The target is the DNA binding domain of 6-O-methylguanine DNA methyltransferase from Corynebacterium.

Target sequence: MSSPELADRVLAIVARIPRGQVMTYGEVGAEAGCGPRQVGRIMRECGSEVAWWRVVRADGSSALAERARPHWLADGLPMRGERVDLRSLGPESPE

Starting binder sequence: SYEWLKDILRGFKNYDKEDQVEIIRFVARRARKLRKSDPKGSAAFATYAFLILKANAGSPDIAEFERIVREELA

Co-folded model of the target and the binder:
């Protein structure tokens, strides 16, 4: 069960991910103080308010890859197959 | 408490314009969305939207940021 403040914090972290960068669910969770499953729940409930495609699984995949792909391409993200190529990126947390 | 919003305020000028627009829109829109369900959170986001505007009054894009905040909080 996510608290209202926790959801706000997760969304704010995602809102600060610059174009051309991504974070994993685990990285967002570490910064927000929760686990990756909690991040996933919050993103399902509230994620449409932010650049949700910039949050991916640890292997660069997404359950929403079909919908995310146009956004990934527009962001200029490196791709490998149907996933973001995380090896070409270093995650950068906004401060 | 919403102290972590200070990080958004402090870092705002380091983003390029397109990302700045996304950030200020999110902050203002979240304040609007929380108005009924979480007035304390709403007030925090609104306060930080205005603090961002104040801290960035010298930005060449300030008029656009002000318009966004006004539109989202309306």
């Amino acid at each position: 069960m996510s608290s209202p403040e926790l959801a706000d914090r997760v969304l704010a972290i995602v809102a600060r991910i610059p174009r051309g960068q991504v974070m994993t669910y685990g990285e967002v969770g570490a910064e927000a103080g929760c686990g990756p499953r909690q991040v996933g729940r919050i993103m399902r409930e509230c994620g449409s308010e932010v650049a949700w495609w910039r949050v991916v699984r640890a292997d660069g995949s997404s359950a929403l890859a079909e919908r995310a792909r146009p956004h990934w391409l527009a962001d200029g993200l490196p791709m490998r197959g149907e996933r973001v190529d995380l090896r070409s990126l270093g995650p950068e947390s906004p401060e | 408490s919403y102290e972590w919003l200070k990080d958004i305020l402090r870092g705002f000028k380091n983003y390029d314009k397109e990302d700045q627009v996304e950030i200020i829109r999110f902050v203002a829109r979240r304040a609007r969305k929380l108005r009924k369900s979480d007035p304390k959170g709403s007030a925090a986001f609104a306060t930080y939207a205005f603090l961002i505007l104040k801290a960035n009054a010298g930005s060449p894009d300030i008029a656009e940021f002000e318009r966004i905040v006004r539109e989202e909080l309306a």

All structures here are computed, and so is every verdict on whether a mutation strengthens, weakens or maintains binding; nothing is measured.

## Variant 1: L34Y

Leu34, in the binder's second helix, only grazes the target's Asp8. With tyrosine in its place, the modelled interface deteriorates sharply. The variant has no reliable bound arrangement, so its contacts cannot be read. The larger, rigid ring may not fit the space that leucine occupies. The starting design remains the reference, the best design so far.

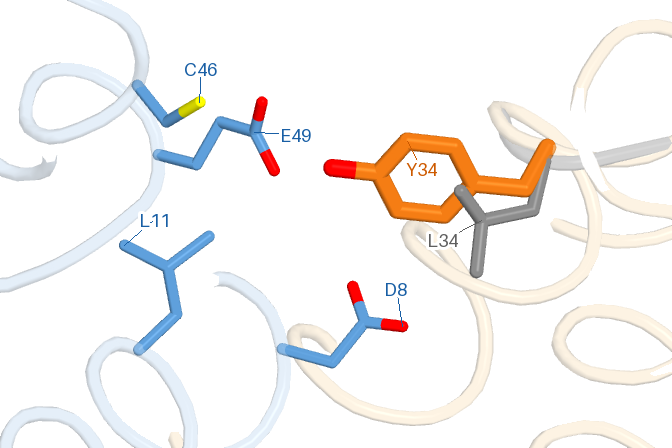
L34Y overlaid on the earlier pose near target Asp8, Leu11, Cys46 and Glu49, with the old side chain gray, the new one orange and target residues blue. Only one of the repeated predictions is pictured each time, with dashes for its possible hydrogen bonds; the text goes by what most predictions agree on, which may be fewer bonds.

## Variant 2: R30V

Arg30, one turn earlier in the same helix, forms salt bridges with the target's Asp8 and Glu49. Predicted binding is much weaker with valine, and the model cannot place the binder with confidence. Arginine is long and positive enough to serve two carboxylates at once, whereas valine has neither the reach nor the charge. Losing both bridges is the likely cause.

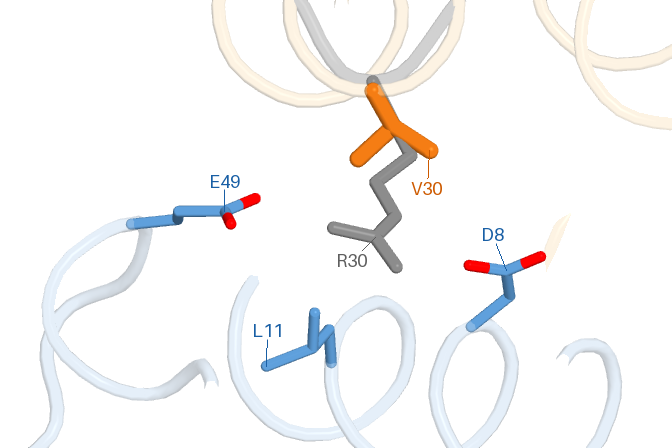
R30V overlaid on the earlier pose, with target Asp8, Leu11 and Glu49.

## Variant 3: D7E

Asp7, in the binder's first helix, makes marginal contact with the target's Arg16. Glutamate keeps the charge and adds one methylene group. The mutation is predicted to be strongly deleterious, leaving no dependable pose. The contacts do not explain so large an effect from so conservative a change.

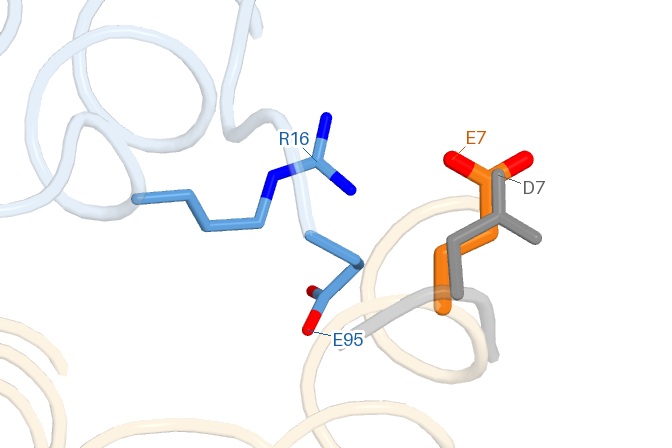
D7E, with target Arg16 and Glu95.

## Variant 4: W4F

Trp4, also in the first helix, lies against the target's Asp8, Arg9 and Ala12 and hydrogen-bonds to its Glu5. With phenylalanine, the modelled interface improves, and W4F becomes the reference.

Phe4 keeps all three packing partners but cannot make the hydrogen bond. Elsewhere, binder Arg30 gains packing against target Glu49, while binder Tyr2 loses its hydrogen bond to Asp8 and binder Ile23 its contact with Arg16. The bond from tryptophan appears dispensable, and the smaller ring may settle more easily against the target helix.

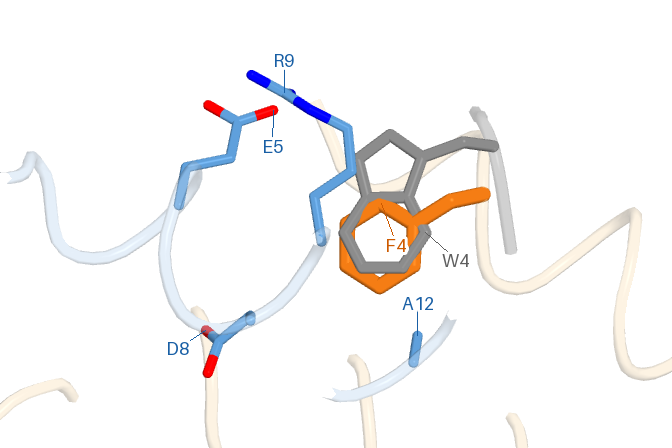
W4F, with target Glu5, Asp8, Arg9 and Ala12.

## Variant 5: D38N

Asp38 sits in a binder loop, close to the like charge of the target's Asp8. When asparagine replaces it, the modelled interaction gets much stronger. The reference is now W4F/D38N.

Asn38 only brushes target Pro4 and Asp8. Binder Tyr2 recovers its hydrogen bond to Asp8, and binder Ile8 now rests on target Ala12. Because asparagine is about the size of aspartate but neutral, the gain probably comes from relieving repulsion. A residue can help without making a strong contact of its own.

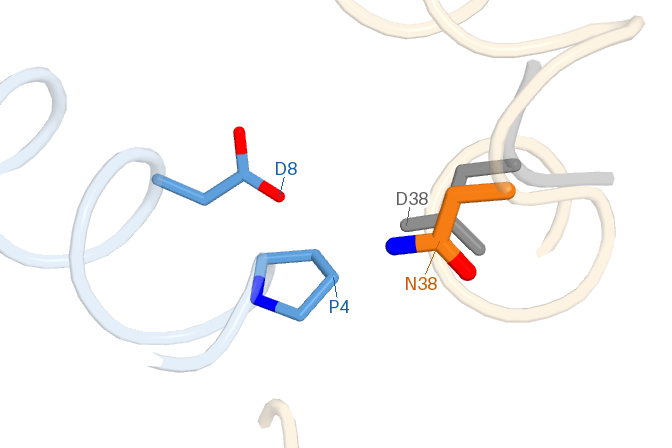
D38N, with target Pro4 and Asp8.

## Variant 6: E22Q

Glu22, in the binder's second helix, forms a salt bridge with the target's Arg54. Changing it to glutamine is predicted to be beneficial, which makes W4F/E22Q/D38N the reference.

Gln22 has only faint contact with target Ala51, Trp53 and Arg54, but its neighbours rearrange. Binder Asp19 moves its salt bridge from target Arg19 to Arg54 and packs against Arg19. Binder Glu18 stops packing against Arg19, and binder Asp7 now leans on target Arg16. One reading is that this stretch of the binder is crowded with acids, and removing one lets the others pair more favorably.

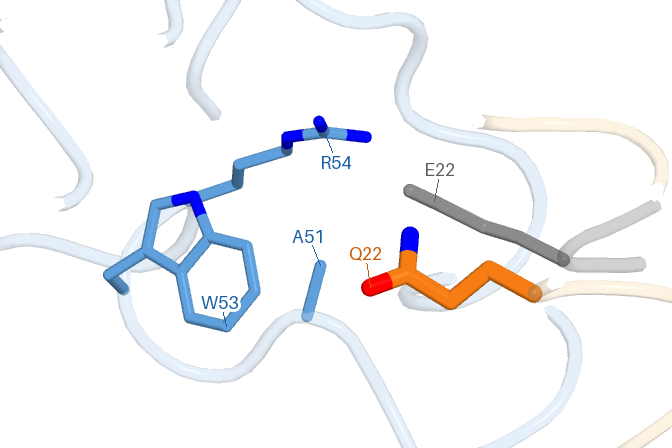
E22Q, with target Ala51, Trp53 and Arg54.

## Variant 7: R30G

In the reference, binder Arg30 bridges the target's Asp8 and Glu49 and also packs against Leu11 and Glu49. On mutation to glycine, the modelled interface deteriorates severely, and no trustworthy pose emerges. As with valine, the charge and reach are gone, which probably accounts for both results. Glycine may also loosen the helix.

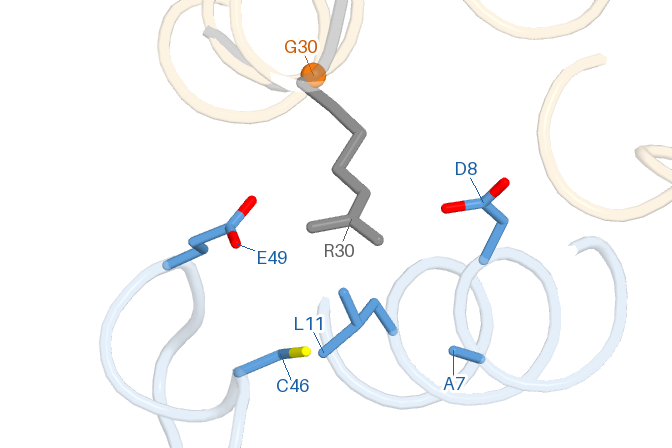
R30G overlaid on the earlier pose, with target Asp8, Leu11 and Glu49 among the residues drawn.

## Variant 8: I23T

Ile23, in the binder's second helix, just reaches the target's Ala15. Threonine here makes predicted binding far weaker.

Thr23 touches Ala15 just as lightly, so direct contact does not explain the result. Elsewhere, packing is lost between binder Asp19 and target Arg19, and between binder Arg30 and target Glu49. Isoleucine may help position the helix in a way that a smaller, polar residue cannot.

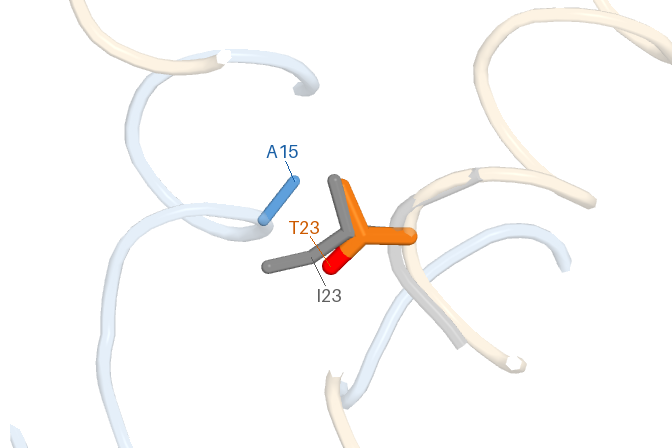
I23T, with target Ala15.

## Variant 9: F4V

Binder Phe4 now covers the target's Glu5, Asp8, Arg9 and Ala12. The modelled interaction gets weaker with valine, so phenylalanine stays.

Val4 contacts only target Ala12 and Ile13. Binder Ser1 and Tyr2 lose their hold on Glu5, and Tyr2 its hydrogen bond to Asp8, although binder Asp7 gains a salt bridge to Arg16. Valine seems too small to anchor the binder's N-terminus. Of the three residues tried here, the intermediate size does best.

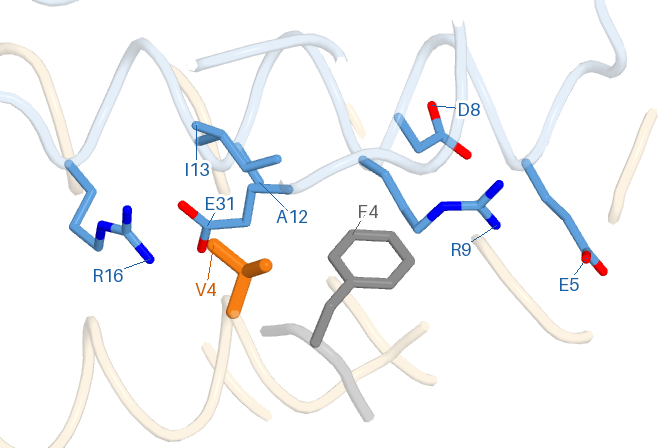
F4V, with target residues including Glu5, Asp8, Arg9, Ala12 and Ile13.

## Variant 10: A55G

Ala55, in the binder's third helix, has no persistent contact with the target. Glycine is predicted to be neutral, and the mutation is not carried forward. Gly55 likewise makes no steady contact, which probably explains why the lost methyl group matters so little.

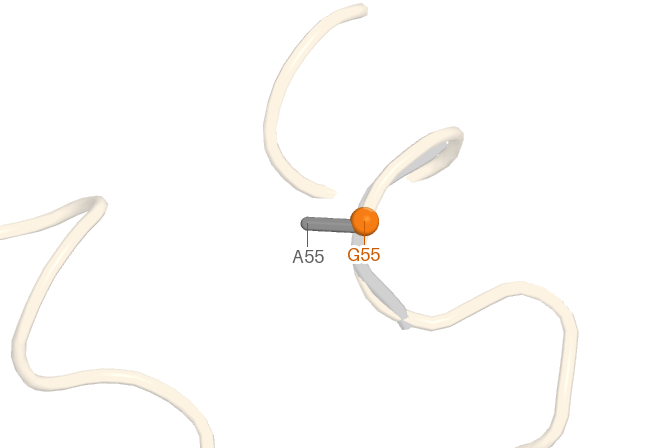
A55G, with no target residue near enough to be drawn.

## Variant 11: F26W

Phe26, in the binder's second helix, rests on a largely nonpolar patch formed by the target's Leu11, Ala12, Ala15, Glu49 and Val50. With tryptophan, predicted binding is much weaker.

Trp26 keeps all these partners and even adds a hydrogen bond to Glu49, but binder Arg30 loses its packing against Leu11. The bulkier ring may crowd this neighbour. An extra hydrogen bond does not guarantee a better fit.

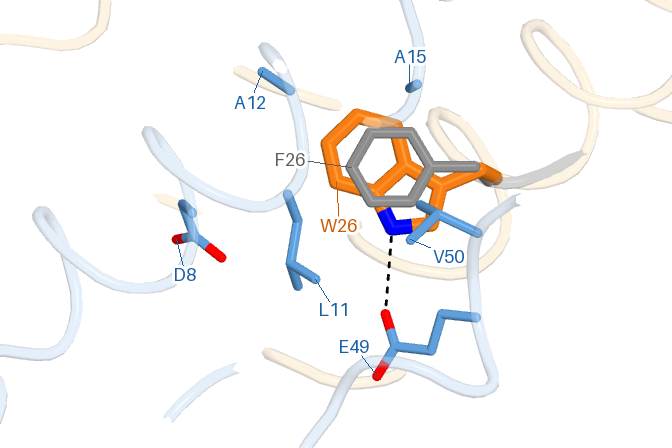
F26W, with target Asp8, Leu11, Ala12, Ala15, Glu49 and Val50.

## Variant 12: Y15W

Tyr15, in the loop after the binder's first helix, packs against the target's Arg16 and Pro18 and hydrogen-bonds to the Arg16 backbone. Tryptophan is predicted to be strongly deleterious.

Trp15 retains only the packing against Arg16, and binder Asp19 no longer packs against target Arg19. The larger ring lacks tyrosine's hydroxyl and apparently cannot offer its own donor in the same place.

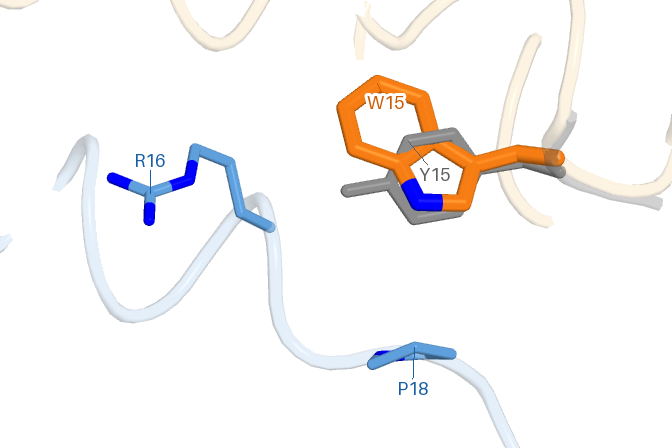
Y15W, with target Arg16 and Pro18.

## Variant 13: Y15L

Here leucine replaces binder Tyr15, with its backbone hydrogen bond and its contacts to target Arg16 and Pro18. The modelled interface deteriorates, though less than with tryptophan.

Leu15 packs only against Pro18, while binder Ile23 gains contact with target Ala15. Each replacement keeps one packing partner and loses the hydrogen bond, suggesting that tyrosine suits the site because it does all three jobs.

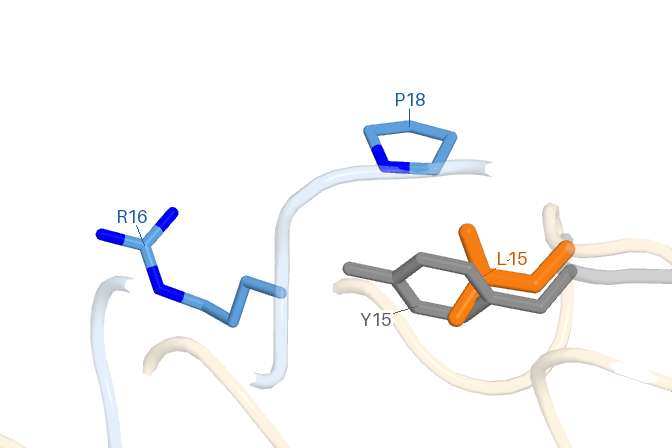
Y15L, with target Arg16 and Pro18.

## Variant 14: F26L

Leucine now replaces binder Phe26, the ring lying on the target's Leu11, Ala12, Ala15, Glu49 and Val50. The modelled interaction gets far weaker, and the binder's placement becomes uncertain. Leucine probably covers too little of the patch. Since tryptophan also fares badly, shape seems to matter here as well as hydrophobicity.

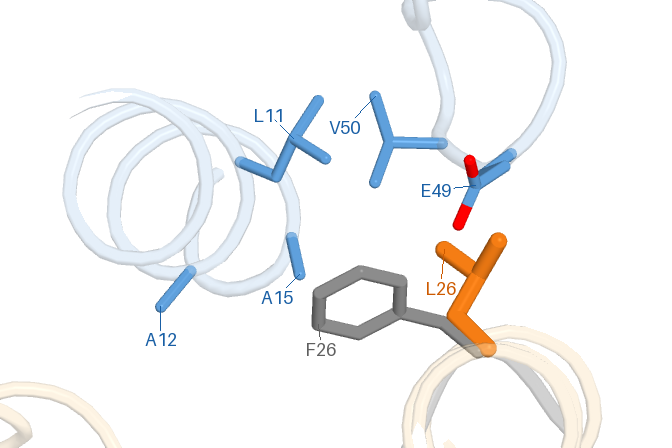
F26L overlaid on the earlier pose, with target Leu11, Ala12, Ala15, Glu49 and Val50.

## Variant 15: S1R

Ser1, at the binder's N-terminus, makes a backbone hydrogen bond to the target's Glu5. Predicted binding is weaker with arginine.

Arg1 scarcely meets Glu5: the hydrogen bond disappears and no salt bridge replaces it. A long side chain at a chain end may be too mobile to profit from a nearby opposite charge.

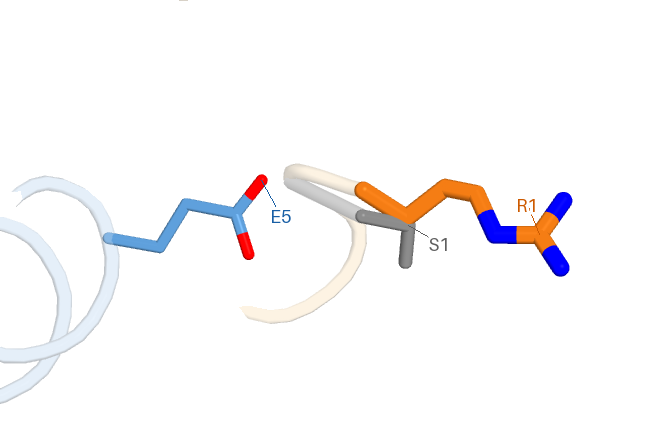
S1R, with target Glu5.

## Variant 16: K33N

Lys33, in the binder's second helix, packs against the target's Glu49 and forms a salt bridge with it. Asparagine is predicted to be deleterious.

Asn33 still touches Glu49, but a hydrogen bond replaces the salt bridge. Binder Asp7, Tyr15 and Asp19 also lose packing against target Arg16, Pro18 and Arg19, respectively. The shorter, neutral side chain probably holds Glu49 less well and may let the binder shift.

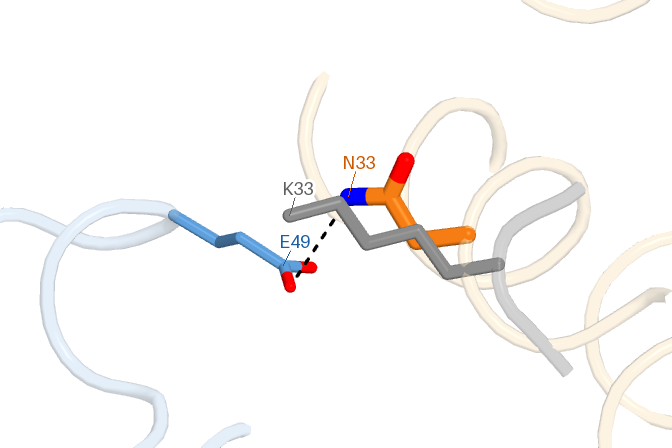
K33N, with target Glu49.

## The resulting design

The best design overall is W4F/E22Q/D38N. Its interface is modelled with confidence, and its predicted binding is much stronger than that of the starting design.

Final binder sequence: SYEFLKDILRGFKNYDKEDQVQIIRFVARRARKLRKSNPKGSAAFATYAFLILKANAGSPDIAEFERIVREELA

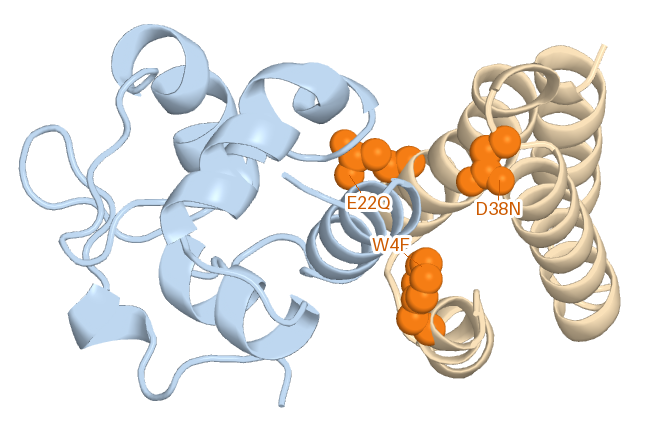
The whole final complex, with the target pale blue, the binder pale orange and the side chains that differ from the start as orange spheres.

## What the predictions favor

The predictions favor phenylalanine at binder positions 4 and 26, the first along the target helix from Glu5 to Ala12 and the second on the patch around Leu11, Ala15 and Val50. They favor tyrosine at 15, which combines packing with a hydrogen bond to the target's Arg16 backbone. Both larger and smaller replacements do worse at all three positions.

The target's acidic Asp8 and Glu49 are best met by long, positive side chains, binder Arg30 and Lys33, with neutral asparagine at 38. Its basic Arg19 and Arg54 pair with binder Asp16, Glu18 and Asp19, while glutamine is preferred to another acid at 22.

The models argue against an acid at 38 beside target Asp8, against shortening and neutralizing residues 30 or 33, and against arginine in place of binder Ser1. They also advise keeping binder Asp7, Ile23 and Leu34, where even modest direct contact goes with large predicted losses for the substitutions tried.